The target is a hemerythrin HHE cation binding domain-containing protein from Rugamonas.

Target sequence: MSTIGNFLGRDHRMCDDLYTLAEARVATRNWPCANADFADFRQCLEHHLRLEEAVLFPALEACMGHNCGPTSVMRDEHRQMRELVRRMAATIAGHQRDDFFDLAHALRMLMRQHHLKEEGILYPMIDRFLSDRHAELLAAMDNIDAPAAAPAMAVPDTGAPAEAALATGGAL

Starting minibinder: SEIIREIKEQLQELAIDLYELHGNVVSLKNKTSSPEIKEKAQEAIDLIDQAFKDIFKIFEIVSEME

Predicted complex (target, then binder):
Amino acid sequence: MSTIGNFLGRDHRMCDDLYTLAEARVATRNWPCANADFADFRQCLEHHLRLEEAVLFPALEACMGHNCGPTSVMRDEHRQMRELVRRMAATIAGHQRDDFFDLAHALRMLMRQHHLKEEGILYPMIDRFLSDRHAELLAAMDNIDAPAAAPAMAVPDTGAPAEAALATGGAL
Amino acid sequence: SEIIREIKEQLQELAIDLYELHGNVVSLKNKTSSPEIKEKAQEAIDLIDQAFKDIFKIFEIVSEME
């Protein structure tokens, strides 16, 4: 059907599944697995947000002639999601189960409504107005993961190798 | 329900029409040499941007009805 909507919709479902795994680990106080699974969720979500911010939103904004309209709403919600996720990661690192769940409801509602608006309004707009650029946009989004490029998500080297190690924590 | 789905489809159609309207007003703003028309075009653009926000808000509310 829609190839951009299908591509990004799969990302939405994958992020949701990864979040659900991490939440279950926090619920049972399995902190090593919670750290690892939540790091996997963060990487999936951040990659997805990056695809939209680096490729999708600029393409739509260029058609509109400036940076206003529906993408300003989505960019603000991306900022809110990043802040919630940052705070939740800190609660996992601190073994603070109750604090995690205080934030979890807000994140789930924000993500659900955000994804529904993208799938129900934004992606159909892109399909309507950018159909000639569909292959180009998909190729550009695939290129975000290219290891030879300096990713926009480069983490400052402040002694956070544990975060990367937790993301690959295949203890299970 | 079918009514909720229809409302969501109408909201999508409105967003598409607003996108086209937005582009036309931006084109007018960029092509005119009149400072007065540029100012009025910007006022219209700001209102169209608010209308996008309102459509998204209505979509949220309707989605909660399911």
């Amino acid at each position: 059907m829609s190839t951009i909507g299908n591509f990004l919709g799969r990302d939405h479902r994958m992020c949701d599944d990864l979040y659900t795994l991490a939440e279950a680990r926090v619920a049972t106080r399995n902190w090593p697995c919670a750290n690892a699974d939540f790091a996997d969720f963060r990487q999936c979500l951040e990659h997805h947000l990056r695809l939209e911010e680096a490729v999708l939103f600029p393409a739509l904004e260029a058609c509109m002639g400036h940076n206003c309209g529906p993408t300003s709403v989505m960019r603000d919600e991306h900022r809110q999601m990043r802040e919630l996720v940052r705070r939740m990661a800190a609660t996992i690192a601190g073994h603070q189960r109750d604090d995690f769940f205080d934030l979890a409801h807000a994140l789930r509602m924000l993500m659900r409504q955000h994804h529904l608006k993208e799938e129900g309004i934004l992606y159909p707009m892109i399909d309507r107005f950018l159909s000639d650029r569909h292959a180009e946009l998909l190729a550009a989004m695939d290129n975000i993961d290219a290891p030879a490029a300096a990713p926009a998500m480069a983490v400052p080297d402040t002694g956070a190798p544990a975060e990367a190690a937790l993301a690959t924590g295949g203890a299970l | 329900s079918e009514i909720i789905r229809e409302i969501k489809e109408q909201l999508q159609e409105l967003a598409i029409d607003l996108y086209e309207l937005h582009g036309n007003v931006v084109s007018l703003k960029n092509k005119t040499s009149s400072p007065e028309i540029k100012e009025k075009a910007q006022e219209a653009i700001d209102l169209i941007d608010q209308a996008f926000k309102d459509i998204f808000k209505i979509f949220e509310i309707v989605s909660e009805m399911e």

All structures and outcomes here are computed rather than measured, so experiments could tell a different story.

## Candidate 1: A15L

A15L is predicted to diminish binding sharply relative to the starting design, our template. Ala15, on the binder's first helix, only grazes the target's Ile121 and Met125. Leucine presses against Ile121, but the binder's Phe52 loses Met125 and its His22 loses a hydrogen bond to the backbone of target Met64. The larger side chain probably keeps its neighbours from seating.

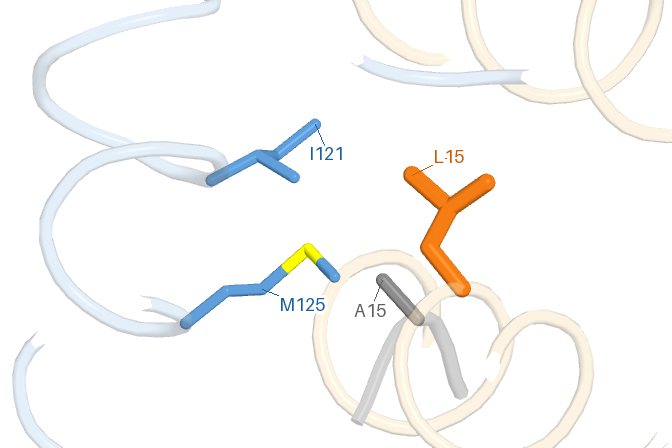
A15L beside target Ile121 and Met125, with the old side chain in gray, the new one in orange and target residues in blue. Here and below, any dashes link polar atoms that lie close in one sampled model; the text follows the consensus of the predictions, so the two can differ.

## Candidate 2: A15I and E64S

Together, A15I and E64S underperform badly in silico. Ile15 reaches the target's Ile121 and Met125, while Ser64, on the second helix, gives up glutamate's faint contact with target Gln113. Despite gains elsewhere, the binder's His22 again loses its hydrogen bond, and Phe52 leaves the target's Met64 and Met125. The resemblance to A15L suggests crowding, though the serine may contribute.

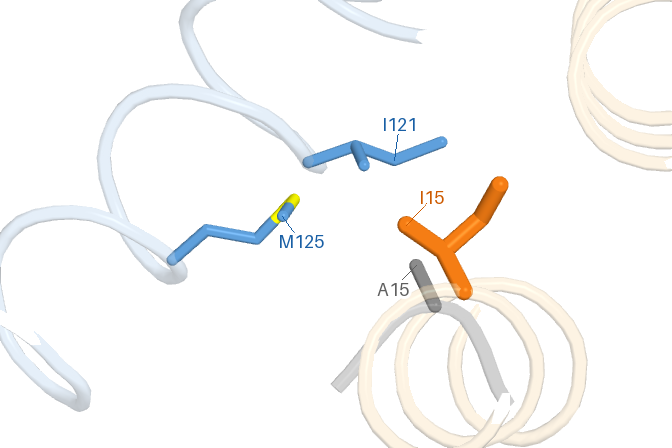
A15I with target Ile121 and Met125.

## Candidate 3: F59N

The substitution F59N is predicted to diminish binding. On the second helix, Phe59 lies across the target's Leu116, Lys117, Gly120 and Ile121. Asparagine keeps Ile121 and hydrogen-bonds to the Leu116 backbone, while the binder's Glu60 trades its salt bridge with target Lys117 for a hydrogen bond to Gln113. A small amide seems a poor replacement for a ring covering this much surface.

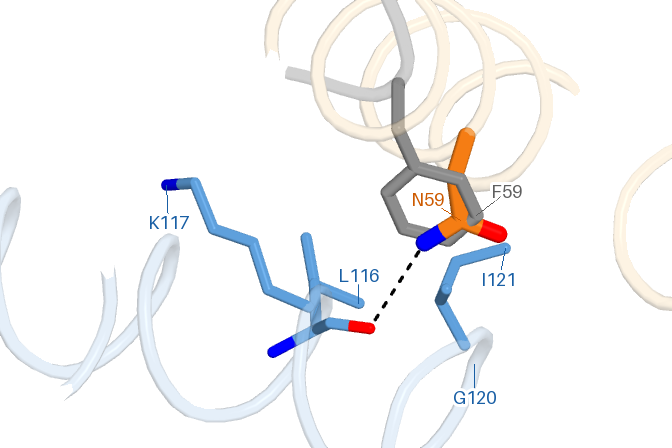
F59N with target Leu116, Lys117, Gly120 and Ile121.

## Candidate 4: D49S

D49S leaves predicted binding about the same, and the template stays. Asp49, on the second helix, rests against the target's loop at Cys68 and Gly69 and hydrogen-bonds to the Gly69 backbone. The shorter serine merely brushes Asn67 and Gly69, so those interactions apparently add little in this template.

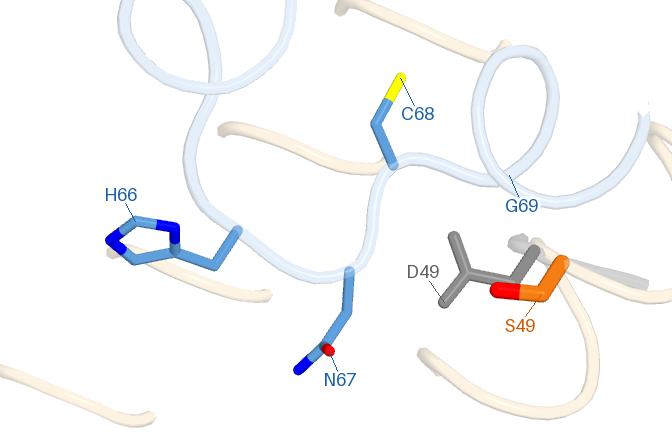
D49S with target His66, Asn67, Cys68 and Gly69.

## Candidate 5: I55R

With I55R, the design falls far below the template in silico. Ile55, on the second helix, makes only a glancing contact with the target's Ile121. The arginine variant cannot be placed reliably on the target, so its contacts are unknown. A long, charged side chain may be hard to accommodate in these nonpolar surroundings.

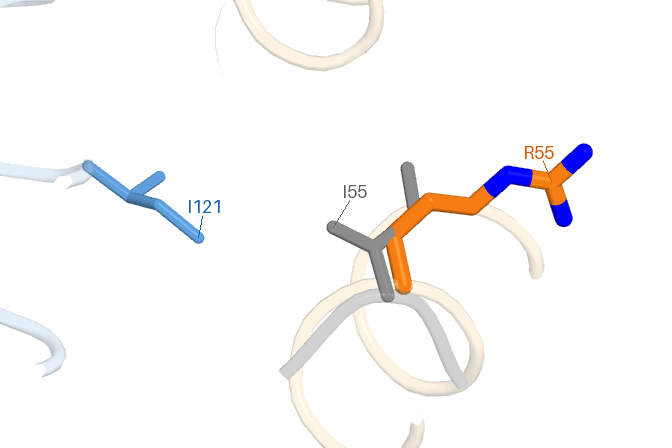
I55R with target Ile121.

## Candidate 6: H22Y and E60Q

Combining H22Y with E60Q makes no clear difference in silico. Tyr22 still touches the target's Met64 but lacks histidine's hydrogen bond to its backbone. Gln60 stays against target Gln113 and turns the salt bridge with Lys117 into a hydrogen bond. It also removes a negative charge near the target's Glu77, so losses and gains may cancel.

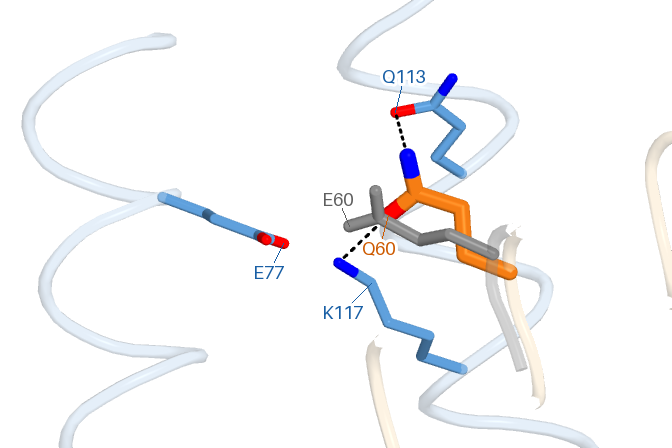
E60Q with target Glu77, Gln113 and Lys117.

## Candidate 7: Q12N and E20W

Q12N and E20W, both on the first helix, jointly underperform in silico. Gln12 hydrogen-bonds to the backbone of the target's Gly120 and leans on Pro124. Asparagine, one methylene shorter, loses that bond and only skims the surface. Trp20 meets target Phe129, as glutamate did. Lost reach at position 12 is a plausible cause, but neither substitution is tested alone.

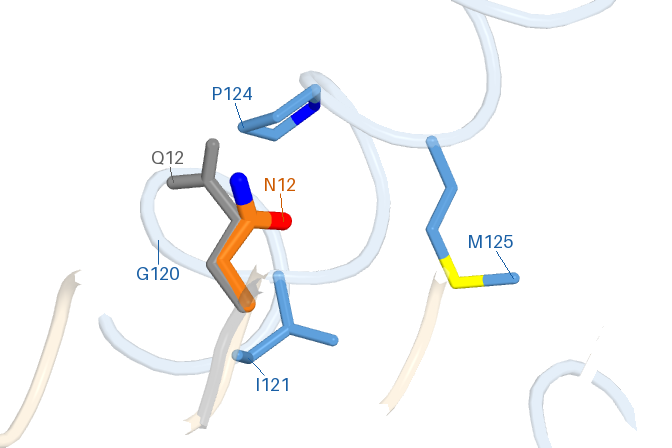
Q12N with target Gly120, Ile121, Pro124 and Met125.

## Candidate 8: F56Q

Predicted binding diminishes with F56Q. From the second helix, Phe56 spans the target's Pro70, Val73 and Met74 on one side and Lys117 and Ile121 on the other. Glutamine keeps only Pro70 and Val73, adding a hydrogen bond to the Pro70 backbone. As at position 59, a new polar bond does not seem to repay the lost hydrophobic coverage.

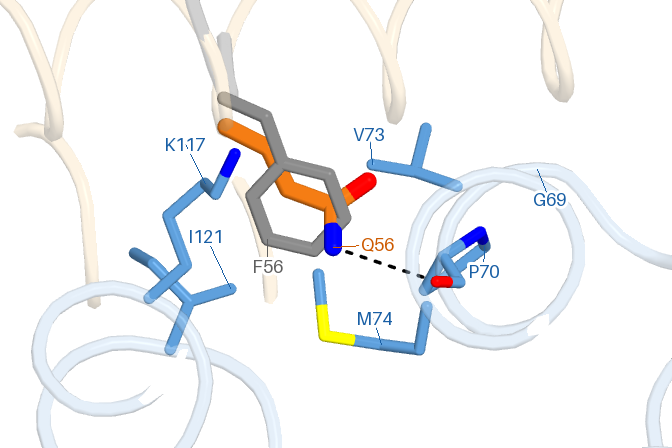
F56Q with target Gly69, Pro70, Val73, Met74, Lys117 and Ile121.

## Candidate 9: H22N and E60H

The pair H22N and E60H performs on a par with the template in silico. Asn22 preserves histidine's contact with the target's Met64, including the backbone hydrogen bond. His60 gives up the salt bridge to target Lys117, hydrogen-bonds to Gln113 and avoids the like charge near Glu77. The salt bridge appears replaceable in this combination.

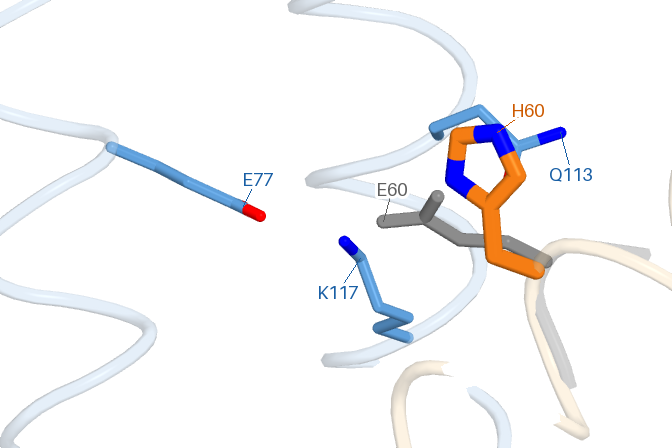
E60H with target Glu77, Gln113 and Lys117.

## Candidate 10: I16V and E20H

I16V with E20H is predicted to diminish binding. On the first helix, Val16 retains isoleucine's contacts with the target's Arg128 and Phe129, and His20 still meets Phe129. The binder's Glu13 gains a salt bridge to Arg128, while His22 loses its backbone hydrogen bond. Valine may fill the space less well, but the contacts offer no clear explanation.

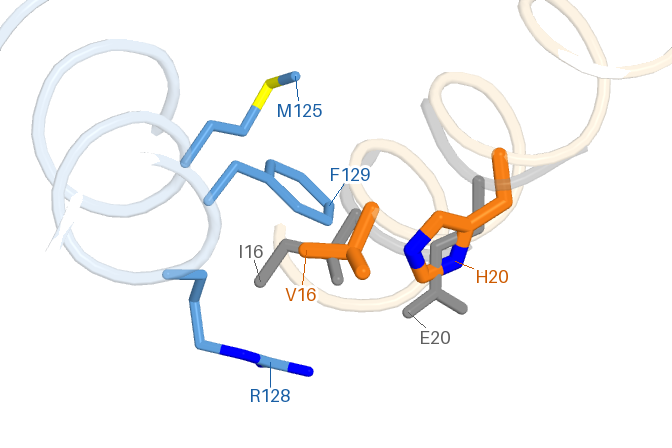
I16V and E20H with target Met125, Arg128 and Phe129.

## Candidate 11: Y19L and K53P

Y19L and K53P together are predicted to boost binding, and both enter the template. Tyr19, on the first helix, sat among the target's Leu60, Cys63, Met64, Met125 and Phe129, hydrogen-bonding to the Leu60 backbone. Leucine gives up that bond and Cys63, keeps the rest and adds Pro70. On the second helix, Pro53 touches target Val73, just as lysine did.

Elsewhere, the binder's Ile16 gains Pro124 and its Glu13 forms a salt bridge with Arg128, while Phe52 leaves Met64. A compact leucine may fit the hydrophobic pocket better, and proline usually strains a helix, but the credit cannot be divided between them.

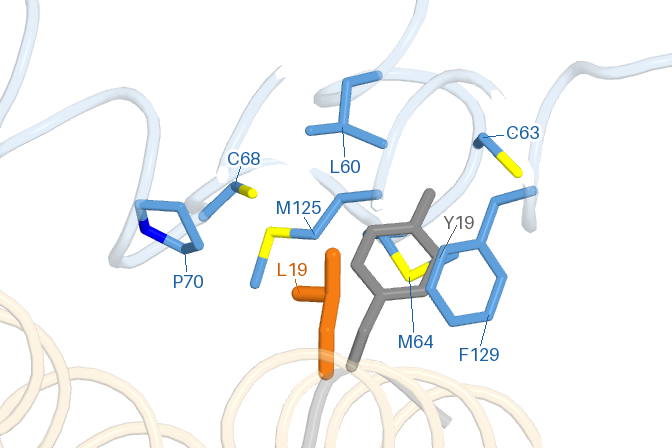
Y19L with target Leu60, Cys63, Met64, Cys68, Pro70, Met125 and Phe129.

## Candidate 12: S1N

S1N has no appreciable effect on predicted binding and is not kept. Neither serine nor asparagine at the binder's amino terminus holds a lasting contact with the target. A hydrogen bond appears between the binder's Glu64 and target Gln113, but it is hard to connect to so distant a change.

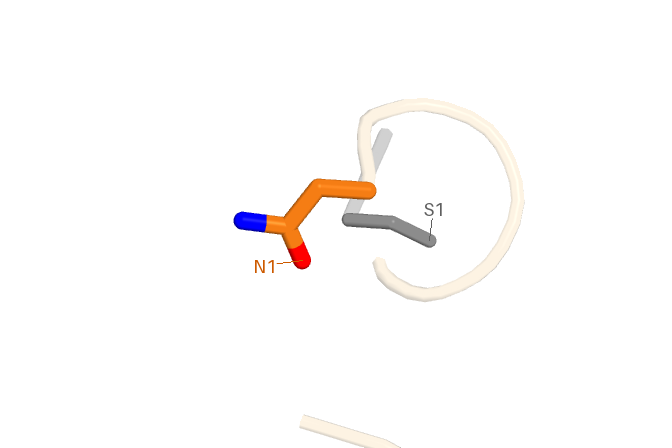
S1N, with no target residue close enough to be drawn.

## Candidate 13: H22G

H22G outperforms the template in silico and is carried forward. His22 lay against the target's Met64 and Cys68 and hydrogen-bonded to the Met64 backbone. Glycine keeps none of this, but the target's His66 now meets the binder's Ile45 and hydrogen-bonds to Asp49. Removing the side chain probably lets the target's loop settle against the second helix, room that tyrosine and asparagine would not have offered.

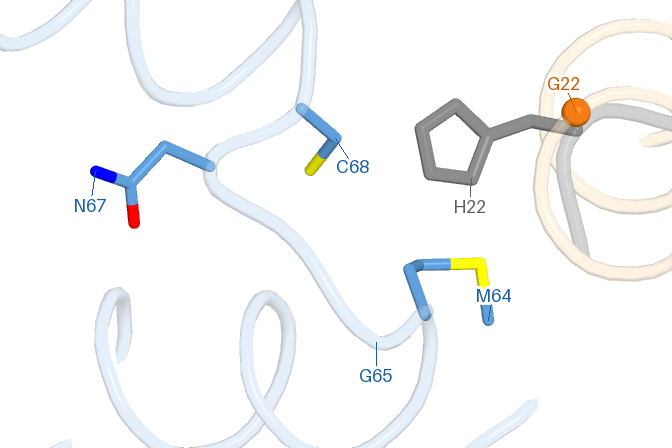
H22G with target Met64, Gly65, Asn67 and Cys68.

## Candidate 14: D49S

On the current template, D49S is predicted to diminish binding severely. Asp49 now hydrogen-bonds to the target's His66 as well as the Gly69 backbone. Serine loses both bonds and only grazes Asn67, Cys68 and Gly69. The same substitution was neutral earlier, which suggests that aspartate has become an anchor for the loop. Tolerance in one template need not carry over to the next.

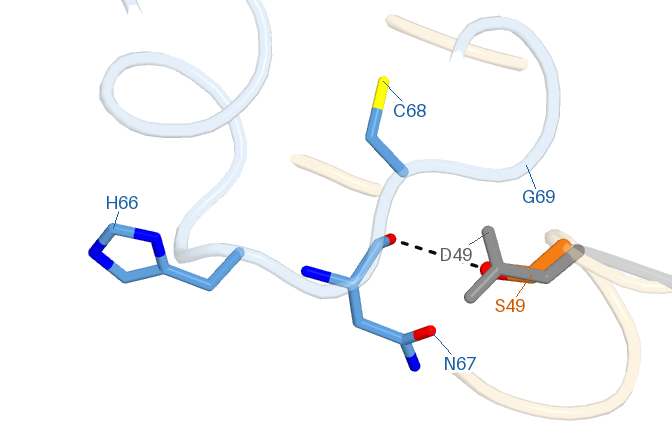
D49S with target His66, Asn67, Cys68 and Gly69.

## Candidate 15: G23E

Predicted binding is essentially unchanged by G23E, so glycine stays. Gly23, on the first helix, only just reaches the target's Met64, and glutamate makes fuller contact with it. There seems to be room for a side chain here, but little reward for this one.

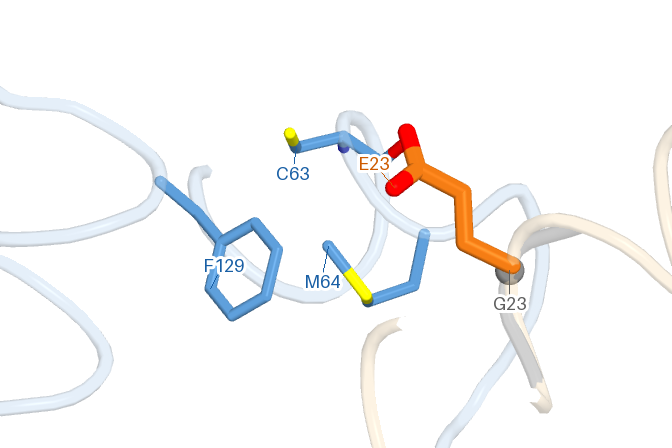
G23E with target Cys63, Met64 and Phe129.

## Candidate 16: E20I and F52R

The combination of E20I and F52R underperforms by a wide margin in silico. In the template, Glu20 touches the target's Phe129, and Phe52 nestles against Gly69, Pro70 and Met125. The variant has no dependable modelled position on the target. Burying a charge in place of the phenyl ring is the likelier problem, though a role for Ile20 cannot be excluded.

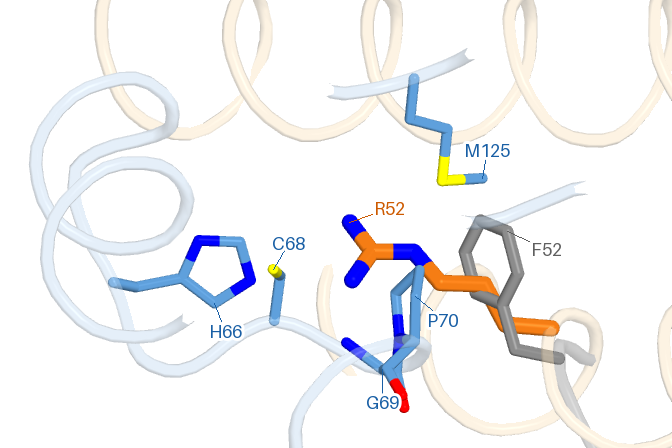
F52R laid onto the earlier design's pose, with target His66, Cys68, Gly69, Pro70 and Met125.

## Candidate 17: I16V and E60Q

Paired, I16V and E60Q are predicted to diminish binding. Val16 keeps the target's Met125, Arg128 and Phe129 but loses Pro124. Gln60 replaces the salt bridge to target Lys117 with a hydrogen bond, and the binder's Phe59 slips off that lysine. Both candidates containing Val16 underperform, whereas Gln60 was tolerated in an earlier pair. That points toward the valine without isolating it.

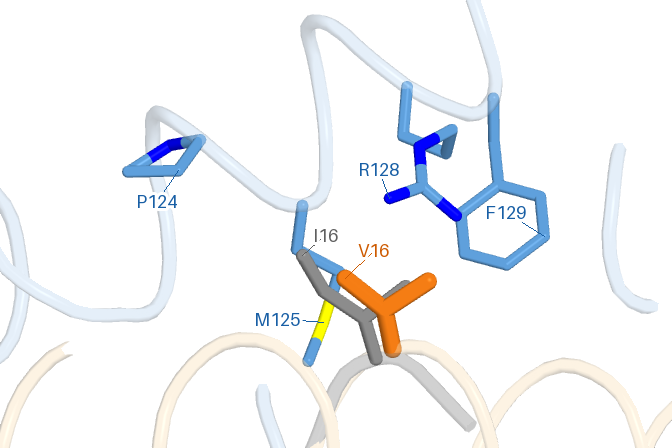
I16V with target Pro124, Met125, Arg128 and Phe129.

## Candidate 18: A15I

A15I, this time alone, underperforms heavily in silico. Isoleucine turns alanine's light touch on the target's Ile121 into a firm contact, but the binder's Gln12 and Ile16 both lose Pro124, and Ile16 also loses Met125. As with the earlier substitutions here, extra bulk seems to cost more among the neighbours than it gains locally.

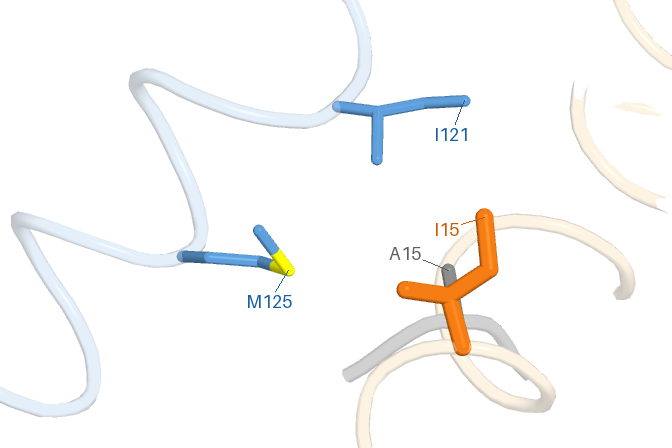
A15I with target Ile121 and Met125.

## The resulting design

The best design is candidate 13, which carries Y19L, H22G and K53P. It far outperforms the starting design in silico, and its interface is predicted with confidence.

Final sequence: SEIIREIKEQLQELAIDLLELGGNVVSLKNKTSSPEIKEKAQEAIDLIDQAFPDIFKIFEIVSEME

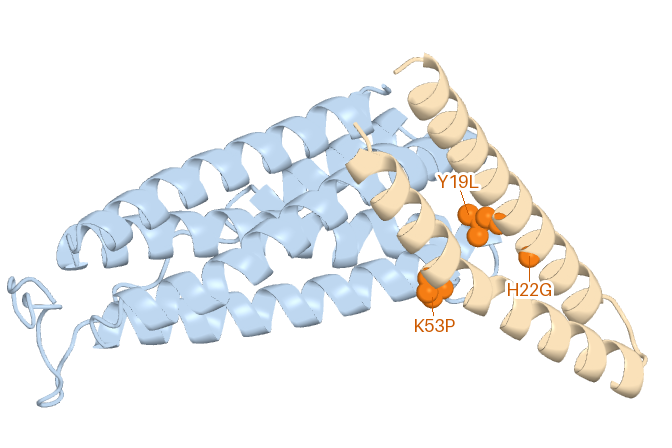
The whole final complex, with the target in pale blue, the binder in pale orange and the side chains that differ from the start as orange spheres.

The predictions favor a hydrophobic centre with well-fitted side chains. Binder Phe56 and Phe59 cover the target from Pro70 and Met74 across to Leu116 and Ile121, and polar amides replace them poorly. Phe52 lies over Pro70 and Met125, Leu19 fills the pocket around Leu60 and Met64, and Ile16 spans Pro124 to Phe129. Support for these last three comes from paired substitutions, as does that for Pro53 and for Gln12, which reaches the Gly120 backbone.

At the target's loop, the predictions favor glycine at binder position 22 together with aspartate at 49. The aspartate hydrogen-bonds to His66 and Gly69, while the binder's Val26 and Ile45 also rest against His66. Positions 1 and 23 look more forgiving, as does 60 in some combinations.

The changes to avoid, on these predictions, are bulk in place of Ala15, arginine at 55 and probably 52, and shortening Asp49 once it engages His66. Shortening Gln12 or Ile16 also looks unfavourable, though less certainly.